# A minibinder against tRNA dimethylallyltransferase

The target is tRNA dimethylallyltransferase from Bdellovibrionota.

Target sequence: MNKLIIISGPTASGKTATSIALAKLLNDQKIDAAVINFDSLLFYKELNIGTAKPTQDELEAVEHHLVDISSINDPLNASDYIKLAEDKINELHMKNKIVFLVGGSAFYLRALVKGMYESVGASQEIKDDVDKLYKENGIDAIISYLKEHDPKSLDNLHVNDHYRLVRAVEHHKMTGTPISDQKEKMDKEDPYDFSNNAHPDWDILHLYLDLPKEEHWKIIQKRSQKMFDDGLLGEVKDLLESGFTGEERPLQSIGYKESLDFIRGIHSNLEDCLERLNISTRQLAKSQRTFFKKIQPKETFHPLRDKEKIAQRVLAYIKQ

Starting binder: MKKLSESDEEFLRFMAREIKQLMKHDPDFDEDDAKALLKEGMEFFPIFHGDFDFDFVFDLLDDY

Modelled complex:
């Protein structure tokens, strides 16, 4: 069984520091371990201070992957992101390494572990065939195909939803099976039960880092202050000077959005900017906790008080 | 307006479905919570610039 340790938690919950400490512990015991970043913003070479990117010393302390692999000028889409993580996990498992997957929103973690309803995508040949059928014969041809090959999709989809109807035909032409069978299977499976994952070779330990709100808010405040002390406004100004508009999706993320607003005069002083950053970060943390409640199994640990418990849990898991 | 790729549209609809379920089942999960979580999920949607149109995305929530 190929061992995958997922370290998740709300923003500013200590995921990076925990992963590095655990990988060092294993390496010190001659157990090969690597860390895969699954936080989308750490992929971007240009975003450093506002993402709390690990320092160069931290990145060099243990084997790291999927950090600094793309540019804001060449952003990744959702399926590329998931595929990159899948490929890297499998590559490292082929090298007999223990893999830590660190961060990621609950959306992307669920998509990685459970897969999505939709097929990987029909070949361009199949897409062209179905598009030709639709263009030449209209929606009635799509409906006729589904009446014969996937009638349940007609029961479940509105006839005016041409996109989904075309997708159902593409799926059947690609796989020989109805997309409705795949959707029924996924609807019957608990989509938040990570013990039953889409990757039969993966043996998953899910560590969830969390802490009481009062402690967490103090950590968020300190983290926000450190970002400005380290030069976040300078980082954003340099990005604007290099030709970015600030309207790029990654530059609209927490930290960068507030810094842009300050530079543009929306926030009258740095304390207002810092408070807006704290508010946005706390709001995200609340939303993340709510979504993570749905995901099981996971073992919850305090990132500071439970360091030894986390270490012992990982060592026991490795022996299995 | 640029057209969403097939995979991007599928993932957007997946996120909308999940957020709708959270709003239905957790009374403390309000519209501001939904916006925050959706904004995180949208980090890989480069077709949306600036503050993306939450009304468009929230209209997708009504589909579910």
């Amino acid at each position: 069984m190929n061992k995958l340790i997922i370290i998740s938690g709300p923003t500013a919950s200590g995921k990076t520091a925990t992963s590095i400490a655990l990988a060092k512990l294993l390496n010190d015991q001659k157990i090969d371990a690597a860390v895969i970043n699954f936080d989308s913003l750490l992929f971007y070479k240009e975003l450093n201070i506002g993402t709390a990117k690990p320092t160069q010393d931290e990145l060099e302390a243990v084997e790291h992957h999927l950090v600094d692999i793309s540019s804001i000028n060449d952003p990744l889409n959702a399926s590329d992101y998931i595929k990159l993580a899948e490929d890297k996990i499998n590559e490292l498992h082929m090298k007999n390494k223990i893999v830590f997957l660190v961060g990621g929103s609950a959306f992307y973690l669920r998509a990685l572990v459970k897969g999505m309803y939709e097929s990987v995508g029909a070949s361009q040949e199949i897409k062209d065939d179905v598009d030709k059928l639709y263009k030449e014969n209209g929606i009635d041809a799509i409906i006729s195909y589904l009446k014969e090959h996937d009638p349940k999709s007609l029961d479940n989809l509105h006839v005016n939803d041409h996109y989904r109807l075309v997708r159902a035909v593409e799926h059947h032409k690609m796989t020989g099976t109805p997309i409705s069978d795949q959707k029924e299977k996924m609807d019957k499976e608990d989509p938040y039960d990570f013990s039953n994952n889409a990757h039969p070779d993966w043996d998953i330990l899910h560590l969830y880092l969390d802490l009481p709100k009062e402690e967490h808010w103090k950590i968020i405040q300190k983290r926000s202050q450190k970002m400005f002390d380290d030069g976040l406004l300078g980082e954003v100004k340099d990005l604007l000077e290099s030709g970015f508009t600030g309207e790029e999706r990654p530059l609209q993320s927490i930290g960068y959005k507030e810094s842009l607003d300050f530079i543009r005069g929306i926030h009258s002083n740095l304390e207002d900017c810092l408070e807006r950053l704290n508010i946005s970060t706390r709001q995200l943390a609340k939303s993340q906790r709510t979504f993570f409640k749905k995901i099981q199994p996971k073992e919850t640990f305090h990132p500071l008080r439970d360091k030894e418990k986390i270490a012992q849990r990982v060592l026991a898991y490795i022996k299995q | 307006m640029k057209k969403l790729s097939e995979s991007d549209e599928e993932f957007l609809r997946f996120m909308a479905r999940e957020i709708k379920q959270l709003m239905k089942h957790d009374p403390d999960f309000d519209e501001d919570d939904a916006k925050a979580l959706l904004k995180e999920g949208m980090e890989f949607f480069p077709i949306f610039h600036g503050d993306f149109d939450f009304d468009f995305v929230f209209d997708l929530l009504d589909d579910y």

All structures and binding outcomes here come from computation, and none has been measured.

Design 1. F29V, in the loop after the binder's first helix, is predicted to impair binding relative to the starting sequence, our initial reference. F29 lies against target S287 and T290, whereas valine only grazes T290. The binder's second helix also loses contacts with target Q283, Q252 and Q288. Valine is probably too short to fill the space the ring occupies, and F29 stays.

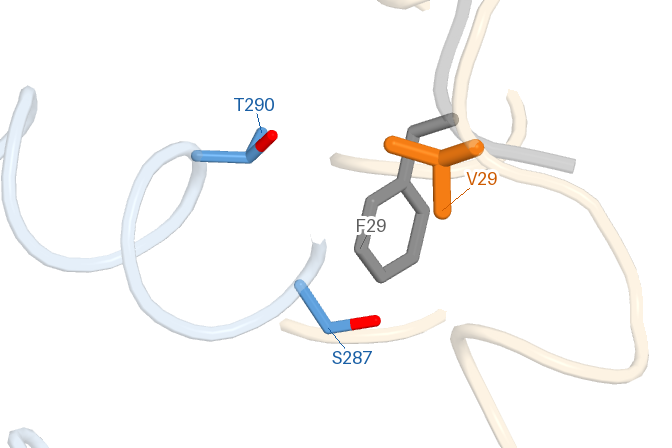
F29V beside target S287 and T290, with the old side chain in gray, the new one in orange and target residues in blue. The close-ups each come from a single predicted structure, whose polar contacts are dashed; some don't hold up in repeat predictions, and the text doesn't count them.

Design 2. D26E, in the same loop, outperforms the reference in silico. Aspartate hardly reaches target T290, but glutamate, one methylene longer, rests against it and forms a salt bridge with target K293. The charge is unchanged, so reach is the likely explanation. This design becomes the reference.

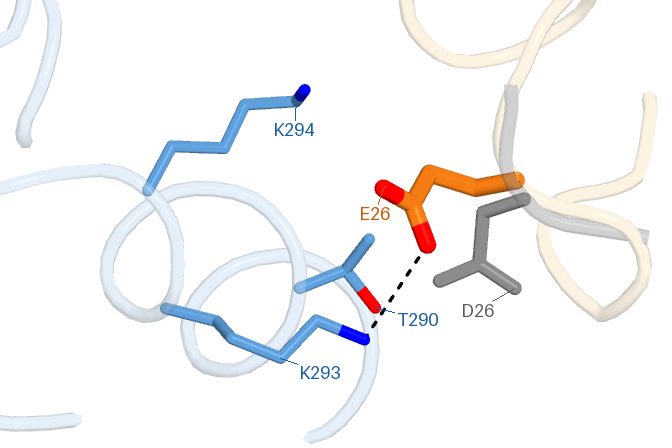
D26E with target T290, K293 and K294.

Design 3. F29Y leaves predicted binding about the same. Tyrosine keeps the packing against target S287 and T290 and adds a hydrogen bond to S287, with no evident benefit. Taken with the valine result, this suggests that the bulk of the ring is what counts. The reference keeps phenylalanine.

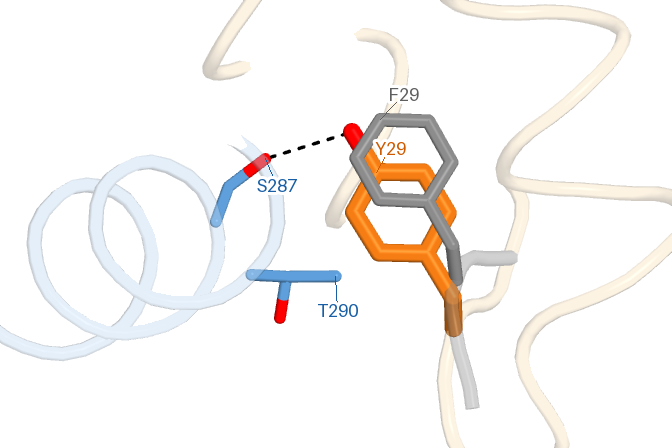
F29Y with target S287 and T290.

Design 4. F11L in the first helix and K39Q in the second together perform on a par with the reference in silico. F11 sits in a hydrophobic patch of target F107, Y108, A111 and M116, of which leucine reaches only M116. Glutamine gives up the hydrogen bond from K39 to the backbone of target Q252. Binder F45 picks up target Y108, which may partly compensate. Neither substitution is kept.

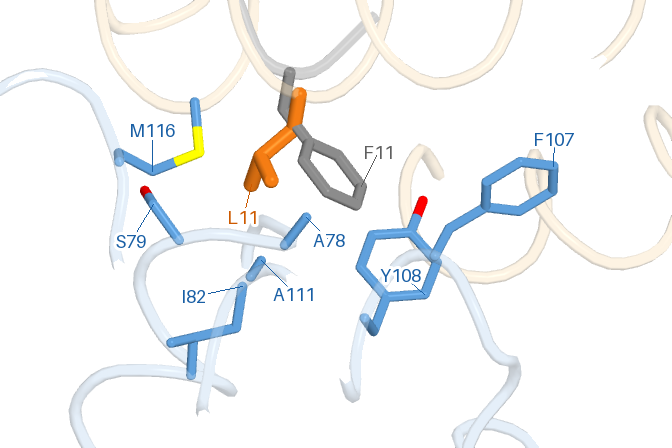
F11L among target residues including F107, Y108, A111 and M116.

Design 5. E9Q, in the first helix, makes no appreciable difference to predicted binding. Neither the reference's glutamate nor the glutamine holds a steady contact with the target, so removing the charge presumably disturbs little. E9 remains.

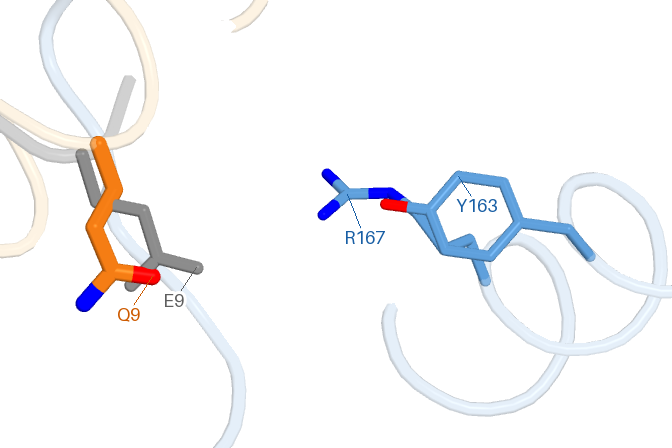
E9Q near target Y163 and R167.

Design 6. E9L also comes out level with the reference in silico. Unlike glutamate, leucine settles against target Y163, and binder E6 gains a salt bridge with target R164. These additions bring no net advantage, a reminder that a new contact need not make a better design. The reference is unchanged.

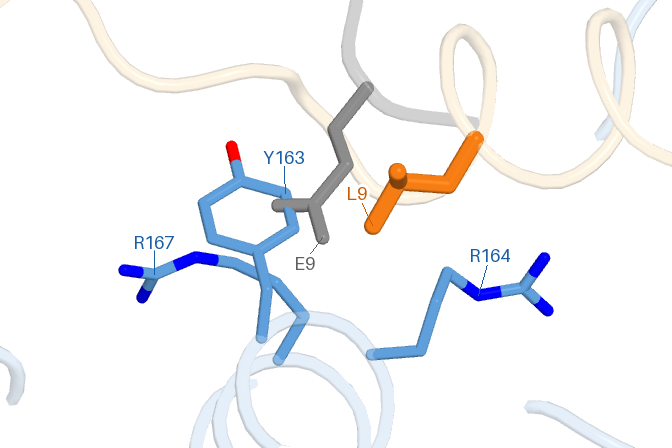
E9L with target Y163, R164 and R167.

Design 7. Combining E43Q and P46D, in the loop after the second helix, is predicted to impair binding. Glutamine preserves the hydrogen bond to target S40 and the packing against target L41. Proline rests on target P75 and N77, while aspartate only brushes P75, and binder F44 loses its backbone hydrogen bond with target A78. Losing the proline is a plausible cause, but the paired change cannot exclude a role for the charge at position 43. Both are dropped.

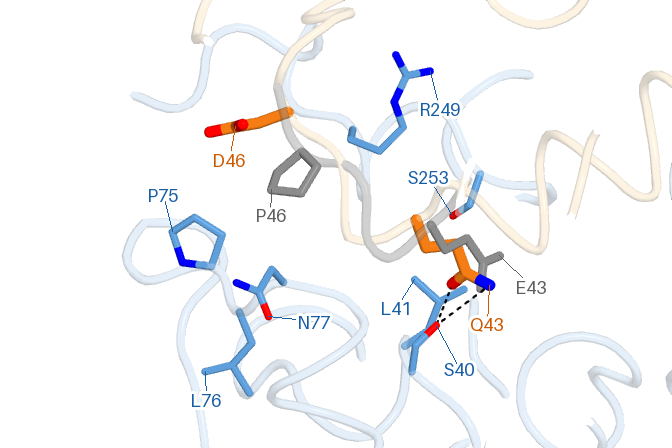
E43Q and P46D with target residues including S40, L41, P75 and N77.

Design 8. With F44I, in that same loop, predicted binding holds steady. Phenylalanine spreads across target S40, F43, L76, N77, A78, Y81 and Y108. Isoleucine retains only A78, Y81 and Y108 and loses the backbone bond to A78. Meanwhile binder S7 takes over from D8 in hydrogen bonding to target S79. Covering the hydrophobic part of this pocket may be enough, though the reference keeps F44.

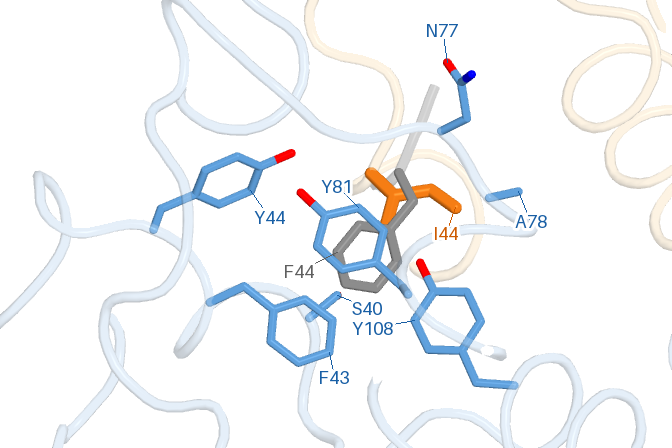
F44I among target residues including S40, N77, A78, Y81 and Y108.

Design 9. D8S in the first helix, paired with L60D in the third, underperforms in silico. D8 hydrogen bonds to the side chain and backbone of target S79, and serine keeps neither bond. Position 60 has no stable target contact before or after, but a charge in place of leucine could unsettle the binder's own fold. The backbone of binder F48 also lets go of target R249. The two effects cannot be separated, and neither substitution is retained.

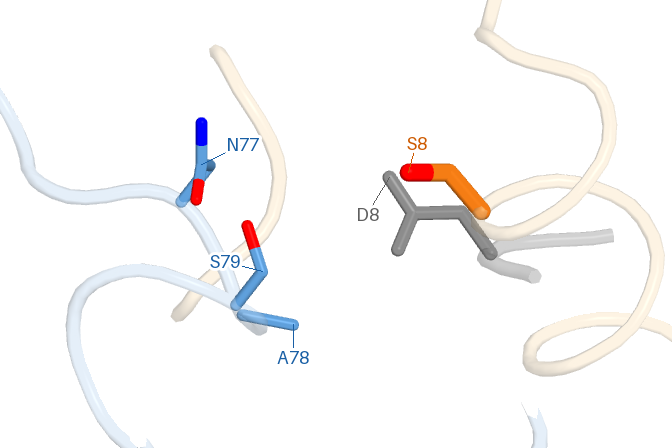
D8S with target N77, A78 and S79.

Design 10. E6L in the first helix and D51G in the loop before the third are together predicted to impair binding. E6 hydrogen bonds to target S119 and lies along target R167, while D51 just skims target Q252. Neither replacement engages the target consistently. Lost polar contacts or a more flexible loop could each be responsible, and both acidic residues stay.

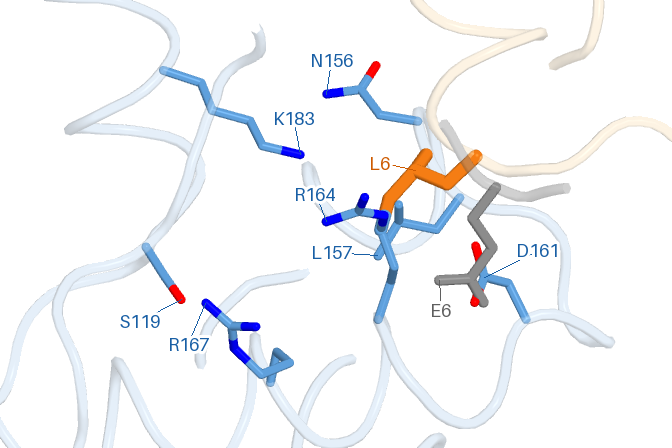
E6L near target residues including S119, R164, R167 and K183.

Design 11. K39G is essentially neutral in silico. The lysine's hydrogen bond to the backbone of target Q252 disappears, as it does with glutamine in design 4. That bond therefore looks dispensable, but glycine offers no gain and is not adopted.

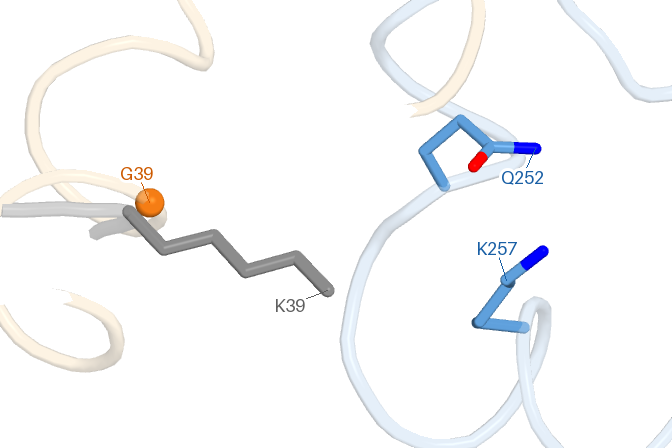
K39G with target Q252 and K257.

Design 12. E18W in the first helix, combined with the loop substitution F44H, underperforms the reference in silico. E18 hydrogen bonds to target Y192 and lies against it and target F291. Tryptophan instead contacts target A106, F107, R110 and F194 and bonds to the backbone of target P191. Histidine loses most of the F44 pocket, touching target S105 and Y108 and making a backbone hydrogen bond to target S40. The whole binder shifts, perhaps to accommodate the bulky indole, perhaps because polar histidine anchors the loop less well. Both substitutions are discarded.

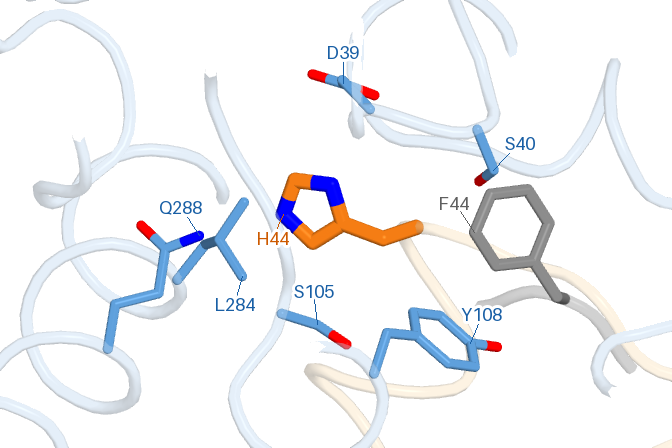
F44H with target residues including S40, S105 and Y108, the old binder superimposed on the new pose.

Design 13. D63G, near the binder's C terminus, has no clear effect on predicted binding. Neither residue makes lasting contact with the target, consistent with a position outside the interface. The reference stands.

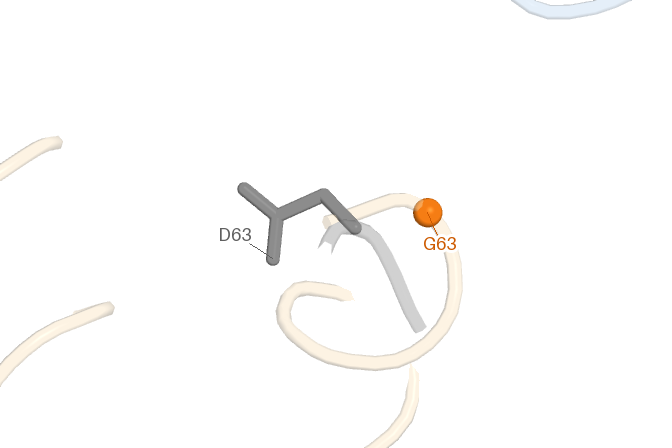
D63G, with the old binder superimposed on the new pose and no target residue near enough to draw.

Design 14. K20R and L22E, both in the first helix, are predicted to improve binding. Position 20 has no steady target partner as either lysine or arginine. L22 contacts target F291, and glutamate keeps that contact, adds target T290 and forms a salt bridge with target K294. Nearby, binder E18 gains target F107 and binder F29 gains target F291, although binder E26 no longer rests on T290. The contacts point to L22E, whose methylenes can pack while its carboxylate meets the lysine, but neither substitution is tested alone. Both pass into the new reference.

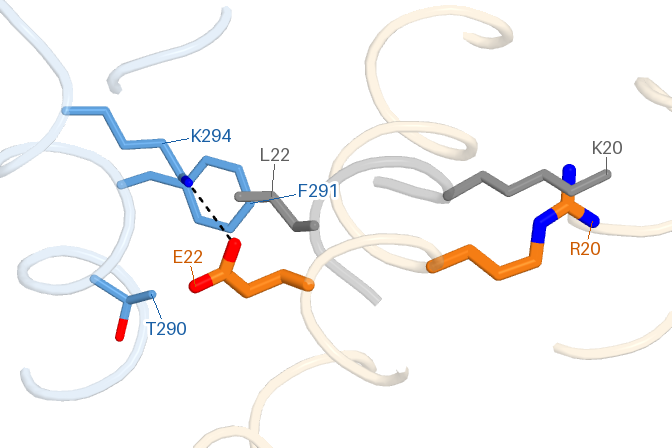
L22E and K20R with target T290, F291 and K294.

Design 15. E18Y is predicted to impair binding severely. In the reference, E18 fits among target F107, Y192 and F291 and hydrogen bonds to Y192. The variant cannot be placed reliably on the target, so there are no new contacts to interpret. A large aromatic side chain may simply not suit this site, which would also fit the tryptophan in design 12. E18 is retained.

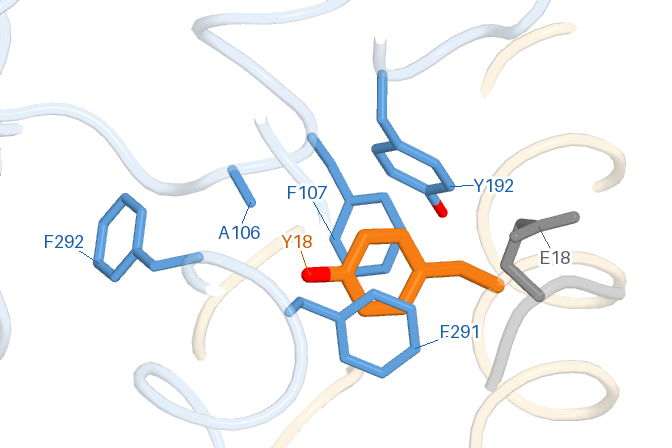
E18Y, superimposed on the earlier design's pose, with target A106, F107, Y192, F291 and F292.

Design 16. P46A underperforms in silico. Alanine still touches target P75 and trades proline's packing against target N77 for a backbone hydrogen bond. Along the loop, binder F44 loses its hold on target A78 and binder F48 its bond to target R249, and new contacts near the binder's N terminus do not make up the difference. Proline probably helps set the shape of this loop, in keeping with design 7, and it stays.

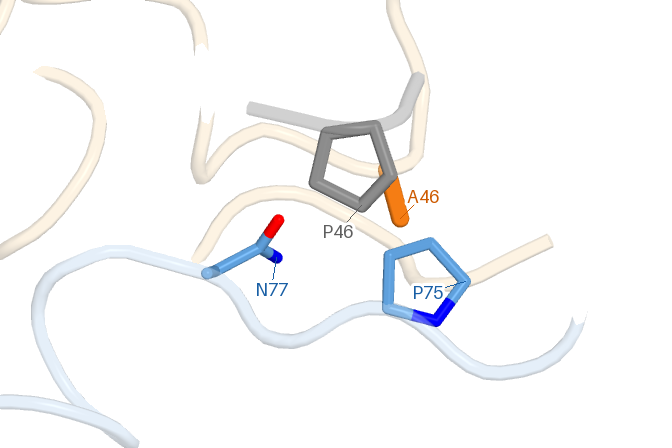
P46A with target P75 and N77, the old binder superimposed on the new pose.

The best design overall is design 14, which carries D26E, K20R and L22E. It far outperforms the starting binder in silico, and its interface is predicted with confidence.

Final binder: MKKLSESDEEFLRFMAREIRQEMKHEPDFDEDDAKALLKEGMEFFPIFHGDFDFDFVFDLLDDY

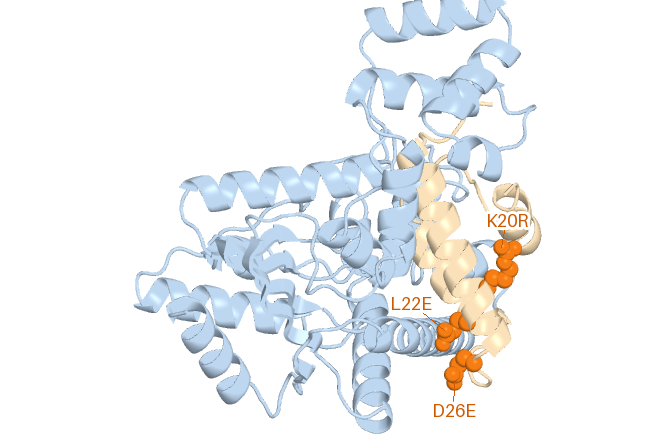
The final complex, with the target in pale blue, the binder in pale orange and side chains that differ from the start as orange spheres.

Against this target, the predictions favor acidic side chains long enough to reach target K293 and K294. Both improvements include a new glutamate here, at binder position 26 or 22. They also favor keeping E18 against target Y192 and F291, an aromatic ring at position 29 over target S287 and T290, and proline at position 46 against target P75 and N77.

The modelled hydrophobic center of the interface gathers binder F11, F14, M15, I19 and L37 around target F107, with binder F44 against target A78, Y81 and Y108. Smaller hydrophobic residues appear acceptable at positions 11 and 44. Binder D33 and E40 add polar contacts with target Q283, K286 and Q288, though their importance is untested. Positions 9, 39 and 63 tolerate the substitutions tried.

The predictions argue most strongly against tyrosine at position 18, and also against valine at 29 and alanine at 46. Tryptophan at 18, histidine at 44, aspartate at 46 or 60, and removal of the acids at 6, 8, 43 or 51 all deserve caution, although each underperforms in silico as part of a pair and is never tested alone.